The target is a putative ModE-family transcriptional regulator from Desulfovibrionaceae, possibly a single domain of it. The site is a helical surface of mixed charged and nonpolar residues, bordered by loops near both ends of the chain.

Target sequence: MKRNPEIILRLRVWLEQEDQTYIGIGSTLLLQQVEKLGSLRKAAEALGMSYRRAWGKLKSAEERIGKPLVEKTKGKGQRFNLSPYGKEVMEEFLQFYLDVEEYATKRATEVLGMDVTKSGEFYRDDME

The binder is a nanobody, numbered sequentially rather than by an antibody scheme, and it starts without a reliably modelled binding position.

Starting sequence: EVQLVESGGGLVQAGGSLRLSCVASGITLDNAYMAWYRQPPGNERDWVATILGSVTSYADSVKGRFTVSRDNAKNTLYLQMNSLEPEDTATYYCWDYKNKIWGQGTLVTVSS

A model of the two together, with the target as the first chain:
Amino acid sequence: MKRNPEIILRLRVWLEQEDQTYIGIGSTLLLQQVEKLGSLRKAAEALGMSYRRAWGKLKSAEERIGKPLVEKTKGKGQRFNLSPYGKEVMEEFLQFYLDVEEYATKRATEVLGMDVTKSGEFYRDDME
Amino acid sequence: EVQLVESGGGLVQAGGSLRLSCVASGITLDNAYMAWYRQPPGNERDWVATILGSVTSYADSVKGRFTVSRDNAKNTLYLQMNSLEPEDTATYYCWDYKNKIWGQGTLVTVSS
Repeated sequence: MKRNPEIILRLRVWLEQEDQTYIGIGSTLLLQQVEKLGSLRKAAEALGMSYRRAWGKLKSAEERIGKPLVEKTKGKGQRFNLSPYGKEVMEEFLQFYLDVEEYATKRATEVLGMDVTKSGEFYRDDME
Repeated sequence: EVQLVESGGGLVQAGGSLRLSCVASGITLDNAYMAWYRQPPGNERDWVATILGSVTSYADSVKGRFTVSRDNAKNTLYLQMNSLEPEDTATYYCWDYKNKIWGQGTLVTVSS
């Protein structure tokens, strides 16, 4: 006997400093797409945000963290890669996010008596 | 259309190893948000492991014994299972969180 519909877990987590985003899932996903696509413009398109907004998110994160997160590679086409620190931050925050999400699912069962399904979708408009 | 097809299951003695494969079509697996689940006979599906981009997380019962990896060129997700125990007997499924698609499953039987 099936109980429908599913209960969906949606989780948003970000860190702030002085009322501004320090790091969050939005900037982390942007970094992931930059690594995959080699282009901030293409990364922005993949996430459904304008290039200007993507640039702003990146610059804000770099300012708050105090280190470059991306760097240009040599050659034509204005290719971008993650800096070594940018890759580290991205992977660390993704691991943190994944740990928190798993814990939230487990606690929903333990505390709320609910088996929840992870949404599989990240809320892209969150950090605005 | 999106499809996930698991393979690599079979009969193995306790202490043995198996490597499961999940081949995807209709999507690419690079940076995918995917998981392995298992369903023991007569029980509900249990979470085994998740991969999100380059990071992974594991259920306590399999930590240190199971490893998830991905081969983007083959569009394949792997589950390496070592030090298998009879309690690991189950049908193993891969799951794509974004598209909400299950594979058909592959049966792993661990005998004492």

All structures and changes in binding below are predictions, not measurements. Each variant is built on, and compared with, the best design so far, called the working design.

The first replacement, N31S in CDR1, leaves predicted affinity about as it is. Ser31 hydrogen-bonds to target Lys36, but this small polar contact brings no clear benefit, and the starting sequence remains the working design.

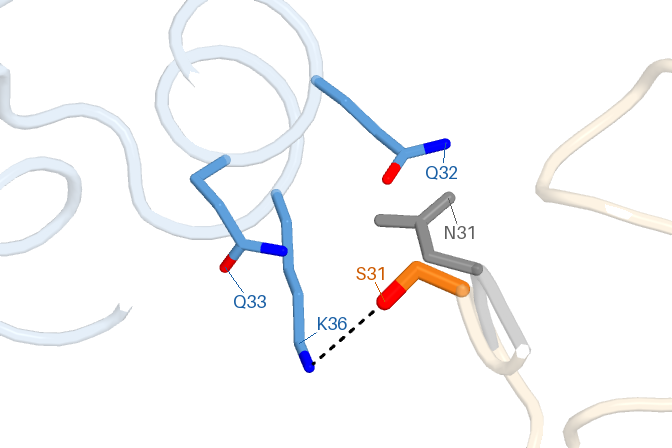
N31S near target Gln32, Gln33 and Lys36, with the old side chain gray, the new one orange and target residues blue. Dashes in these pictures mark polar contacts in a single prediction; the text follows the consensus of the predictions, so the two can differ.

In the presence of G53K, in CDR2, predicted binding appears diminished. Neither the glycine nor the lysine version has a dependable placement, so contacts cannot explain the decline. Gly53 stays.

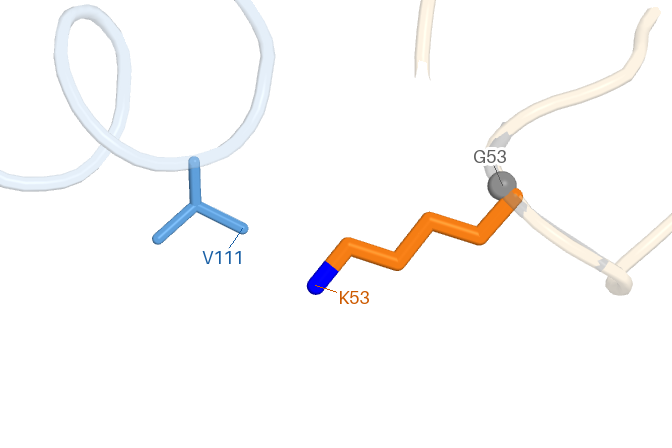
G53K near target Val111, with the old binder laid onto the new pose.

After N31L, modelled binding moves upward. The binder now has a credible position, with Leu31 against target Gln32, Gln33 and Lys36. Leucine probably covers the hydrocarbon portions of these polar side chains better than asparagine or serine can. This becomes the working design.

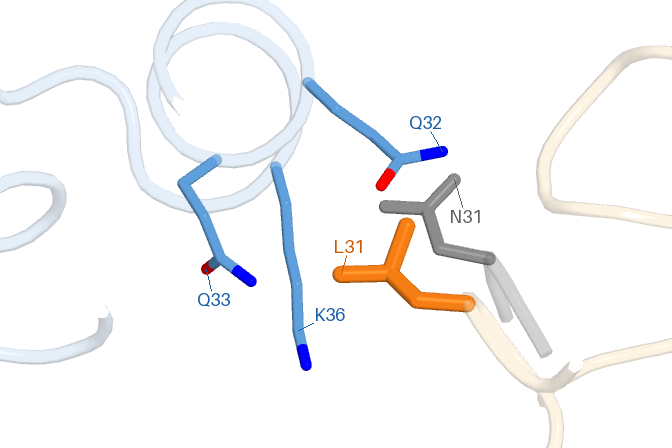
N31L near target Gln32, Gln33 and Lys36.

Y33D in CDR1 with K98R in CDR3 greatly weakens predicted affinity. Binder Tyr33 lay against target Leu98, Gly120 and Phe122 and hydrogen-bonded to Glu101, while binder Lys98 only grazed Gly120. The variant cannot be placed reliably and is discarded. Aspartate would shed the ring and put a negative charge near Glu101, though the arginine may also contribute.

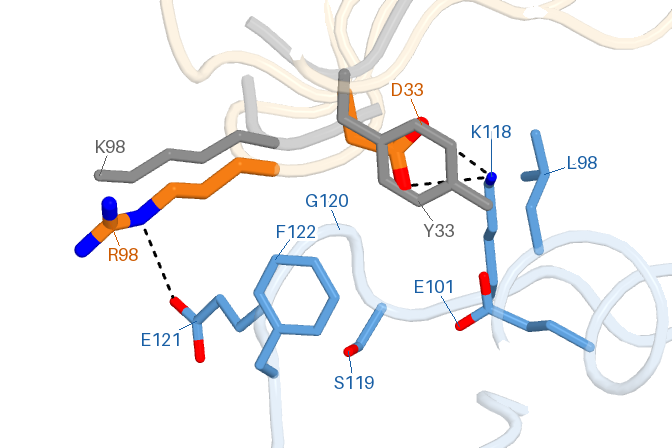
Y33D and K98R near target Leu98, Glu101, Gly120 and Phe122.

With S54K in CDR2 and W95V in CDR3, computed binding appears essentially unaffected. Position 54 trades a hydrogen bond to target Glu91 for an unfavorable approach to Lys87, and position 95 loses its faint contact with target Glu6 and Thr117. New contacts, from binder Thr50 to target Leu98 and binder Tyr97 to target Lys118, may compensate. Neither replacement is kept.

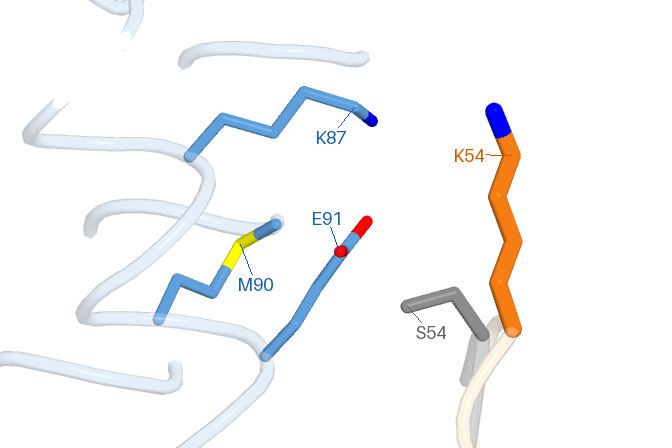
S54K near target Lys87, Met90 and Glu91.

The model puts binding lower after V55G in CDR2 and K100N in CDR3. Val55 rested on target Glu91, Leu94 and Leu98, whereas Lys100 only brushed target Glu6, Ile8 and Ser119. The binder's position becomes uncertain, plausibly because glycine leaves the leucines uncovered, although the two effects cannot be separated. Both are dropped.

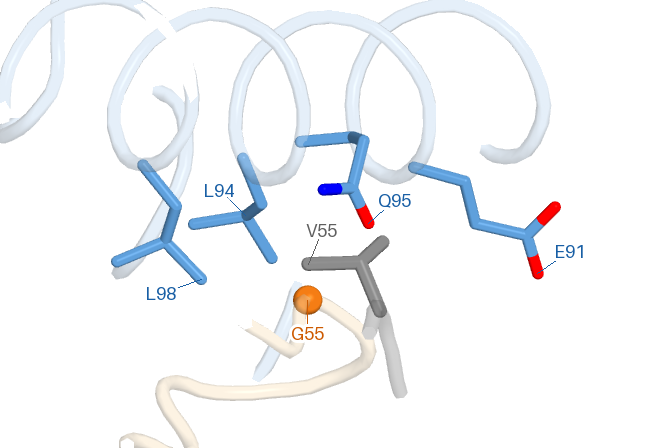
V55G near target Glu91, Leu94, Gln95 and Leu98.

Combining Y33F with L52G, in CDR2, sharply reduces predicted affinity. Phenylalanine lacks the hydroxyl that bonded to target Glu101, and glycine removes the side chain that covered target Leu94, Leu98 and Phe122. No dependable pose remains. Stripping that hydrophobic patch seems the larger disturbance, but the variant does not isolate it, and neither replacement is retained.

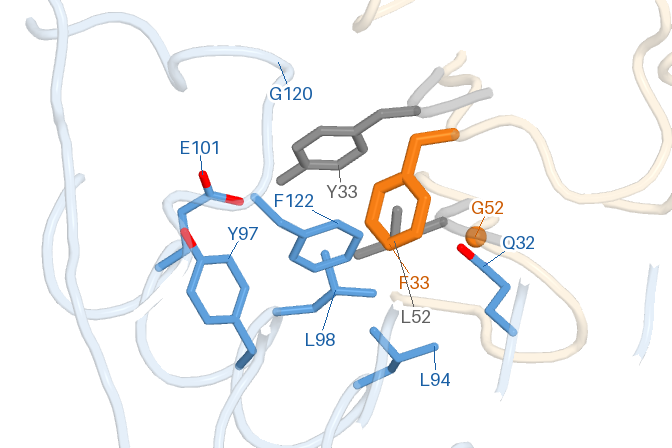
Y33F and L52G near target Leu94, Leu98, Glu101 and Phe122.

In the presence of D30G, in CDR1, and L52E, modelled binding appears greatly diminished. Glycine gives up the salt bridge from binder Asp30 to target Lys36, and glutamate brings charge to the nonpolar patch that Leu52 covered. Either could explain why the binder no longer settles in place. The working design stands.

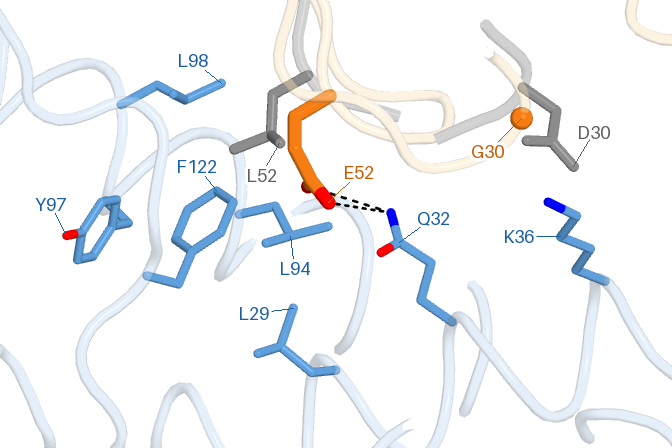
D30G and L52E near target Lys36, Leu94, Leu98 and Phe122.

Per the model, T28D in CDR1 with V55A raises binding. Thr28 had no steady partner, whereas Asp28 forms a salt bridge with target Lys36. Ala55 keeps valine's contact with target Leu94 and Leu98 and exchanges Glu91 for Gln95, while binder Ser57 takes over from Leu52 against Leu98. The added charge pairing is a plausible source of the gain, and both replacements are carried forward.

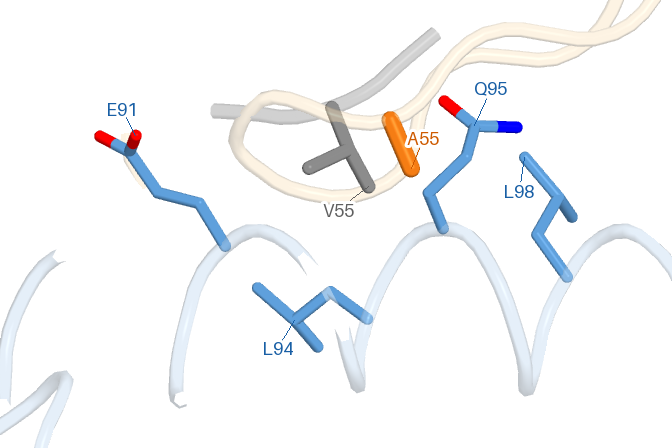
V55A near target Glu91, Leu94, Gln95 and Leu98.

Y33Q with the reversion A55V leaves predicted affinity roughly unchanged. Binder Gln33 preserves the bond to target Glu101 and contact with Phe122 but loses Leu98 and Gly120. Val55 meets the same residues as alanine. Binder Lys98 gains packing on target Gly120 and Glu121, while Lys100 loses a hydrogen bond to the target's Ser119 backbone. A ring at position 33 thus seems dispensable here, but the variant is not adopted.

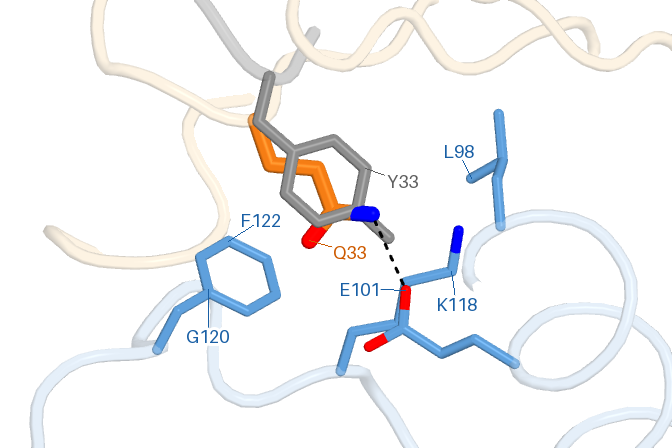
Y33Q near target Leu98, Glu101, Gly120 and Phe122.

With Y33G and A55L, computed binding appears much weaker, and the pose is no longer trustworthy. Glycine abandons all that the tyrosine side chain touched, and leucine may be too bulky where alanine sat against target Leu94, Gln95 and Leu98. Both are set aside.

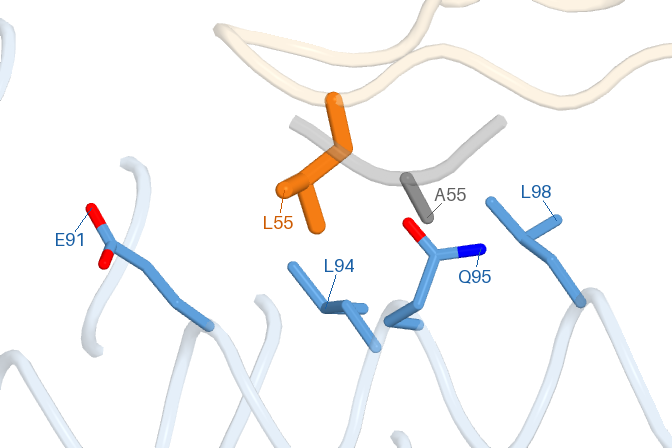
A55L near target Glu91, Leu94, Gln95 and Leu98.

After Y33R and A55S, modelled binding moves far downward, again without a reliable placement. Arginine might pair with target Glu101, but it would also lie near Lys118, and serine brings a hydroxyl to the leucines that alanine covered. Which matters more is unresolved, and neither is kept.

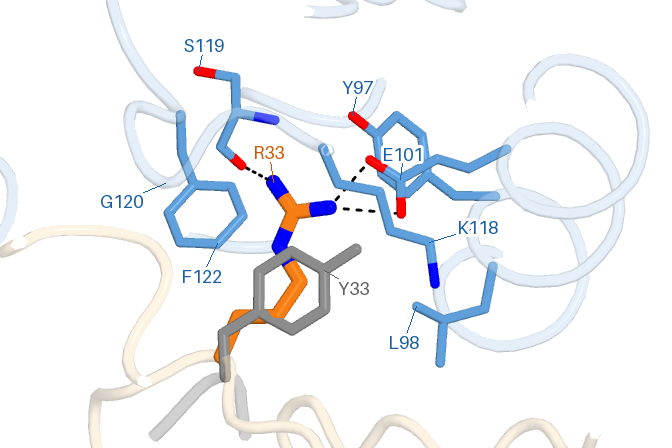
Y33R near target Glu101, Lys118 and Phe122.

L52I with G53Y improves predicted affinity. Gly53 scarcely reached target Gln32, whereas Tyr53 lies against Gln32, Met90 and Leu94 and hydrogen-bonds to Glu35. Ile52 keeps target Phe122 but gives up Leu94. The tyrosine appears well suited to a nonpolar surface with an acidic edge, and the pair enters the working design.

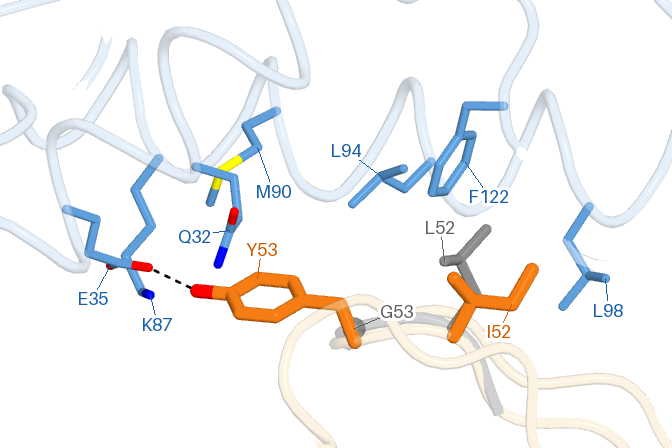
G53Y and L52I near target Gln32, Glu35, Met90, Leu94 and Phe122.

In the presence of Y33F and S57T, in CDR2, predicted binding appears enhanced. Tyr33 touched target Glu101, Lys118 and Gly120, while Phe33 sits against target Tyr97, Gly120, Glu121 and Phe122. Thr57 keeps serine's packing on target Leu98 and Glu102 and adds a hydrogen bond to Glu102. Binder Lys98 also gains a salt bridge to target Glu121. Both replacements are kept, which suggests that the earlier loss with Y33F arose from L52G or the different background.

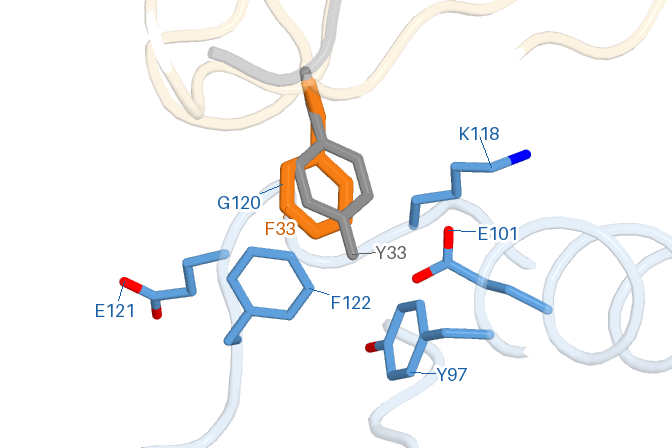
Y33F near target Tyr97, Gly120, Glu121 and Phe122.

The model shows a steep fall in binding after Y53D and K98R, with no convincing pose. Aspartate would replace the ring on target Met90 and Leu94 with a negative charge near Glu35. Arginine could in principle keep the lysine's salt bridge to target Glu121, but it is never tested alone. The working design is unchanged.

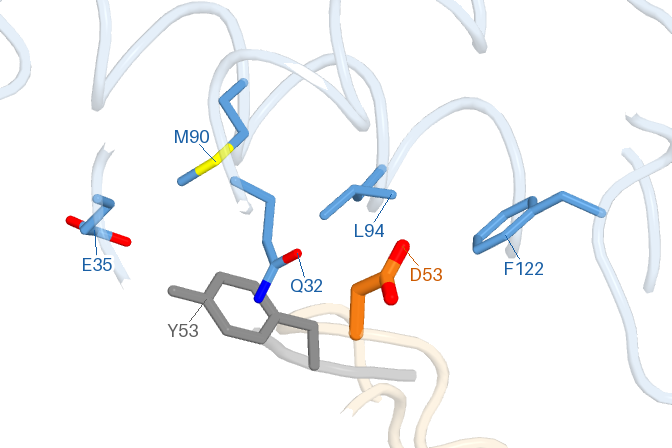
Y53D near target Glu35, Met90 and Leu94, with the variant laid onto the earlier design's pose.

The reversion Y53G weakens predicted affinity. Glycine only skims target Leu94 and loses Gln32, Glu35 and Met90. The links from binder Thr57 to target Glu102 and binder Lys98 to target Glu121 also lose their hydrogen bond and salt bridge, respectively. This single replacement shows that Tyr53 itself contributes, perhaps by steadying the wider interface, and it stays.

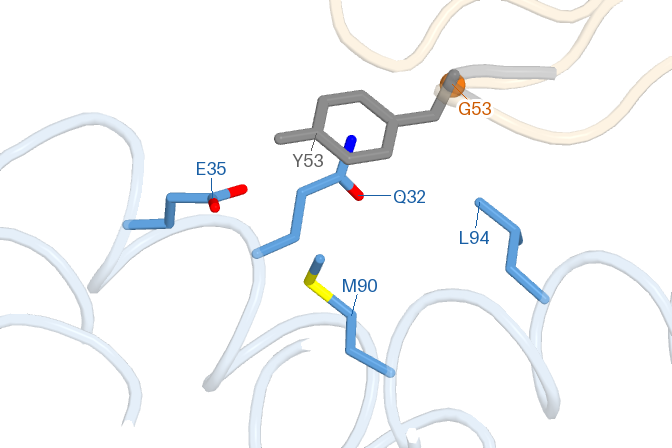
Y53G near target Gln32, Glu35, Met90 and Leu94.

With T50E and I52W, both in CDR2, computed binding appears reduced. Thr50 hydrogen-bonded to target Glu102, whereas Glu50 pairs with Lys118 but sits near the like charges of Glu101 and Glu102. Trp52 extends beyond target Leu98 and Phe122 to Ile25, Leu29, Leu94 and Tyr97, while binder Phe33 shifts off target Tyr97 and Gly120. Repulsion or crowding may outweigh the broader contact, and the variant is dropped.

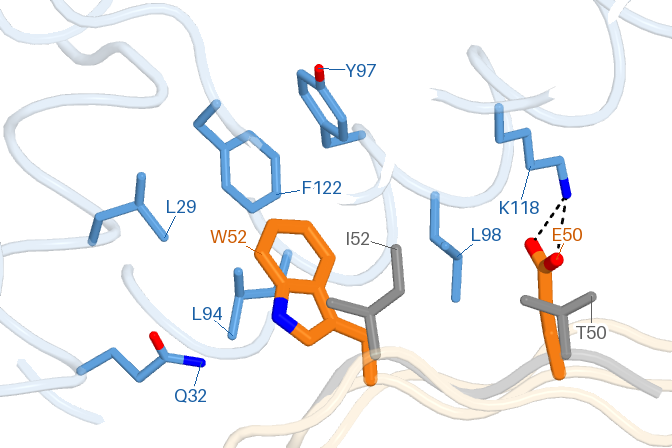
I52W and T50E near target Leu29, Tyr97, Leu98, Lys118 and Phe122.

After S54T and Y97K, in CDR3, modelled binding drops markedly and the placement becomes doubtful. Ser54 rested on target Glu91, and binder Tyr97 on target Lys118. Setting lysine against lysine seems more disruptive than adding a methyl group at position 54, though neither is isolated. Neither is retained.

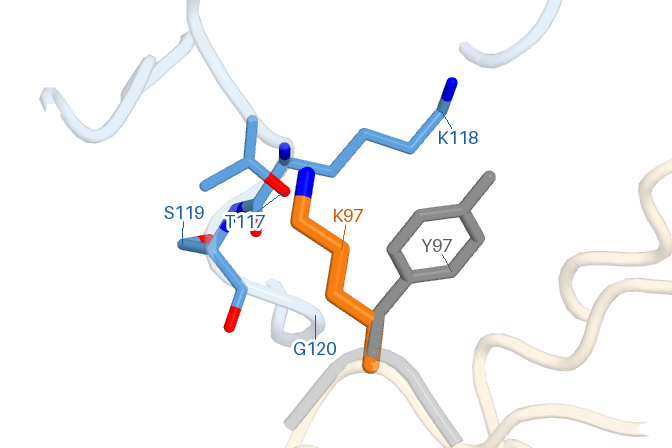
Y97K near target Thr117, Lys118 and Ser119, with the variant laid onto the earlier design's pose.

L31D with Y97R greatly weakens predicted affinity. Asp31 exchanges leucine's packing on target Leu29 and Gln32 for a hydrogen bond to Gln33 and a salt bridge to Lys36. Binder Arg97 bonds to target Glu101 and the Ser119 backbone but lies close to the positive Lys118. Binder Asp30 loses its bond to target Gln32, and Phe33 leaves target Tyr97 and Gly120. The new polar links apparently cannot offset lost packing and repulsion, and the variant is discarded.

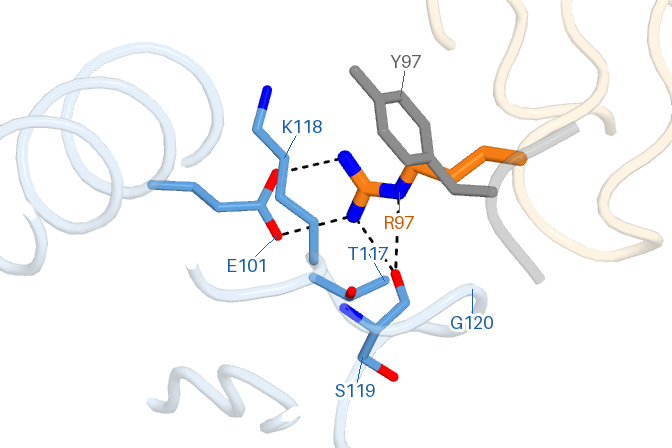
Y97R near target Glu101, Lys118 and Ser119.

The best design overall carries T28D, N31L, Y33F, L52I, G53Y, V55A and S57T. It has a confidently modelled interface and is predicted to bind far better than the start.

Final sequence: EVQLVESGGGLVQAGGSLRLSCVASGIDLDLAFMAWYRQPPGNERDWVATIIYSATTYADSVKGRFTVSRDNAKNTLYLQMNSLEPEDTATYYCWDYKNKIWGQGTLVTVSS

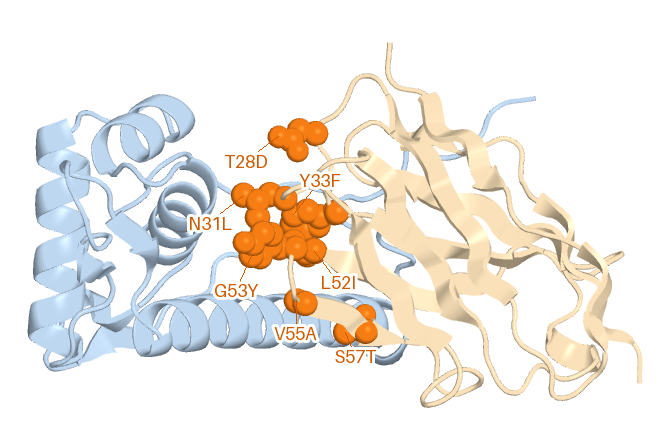
The final complex, with the target pale blue, the binder pale orange and side chains that differ from the start as orange spheres.

The predictions favor a binder that covers the target's nonpolar Met90, Leu94, Tyr97, Leu98 and Phe122. On the binder, this means tyrosine at 53, which also reaches target Glu35, a medium aliphatic residue at 52, a small nonpolar one at 55, and phenylalanine at 33, where tyrosine and glutamine also appear tolerated. Leucine at 31 adds packing by target Leu29 and Gln32. Around this center, the favored design pairs binder Asp28 and Asp30 with target Lys36, Thr50 and Thr57 with target Glu102, Lys98 with target Glu121, and Lys100 with target Glu6, and rests its Tyr97 on target Lys118.

The predictions disfavor glycine or charge at binder positions 33, 52 and 53, glutamate at 50 with tryptophan at 52, and positive charge at 97. Tyrosine at 53 and leucine at 31 have the most direct support, since the other preferences rest largely on paired replacements.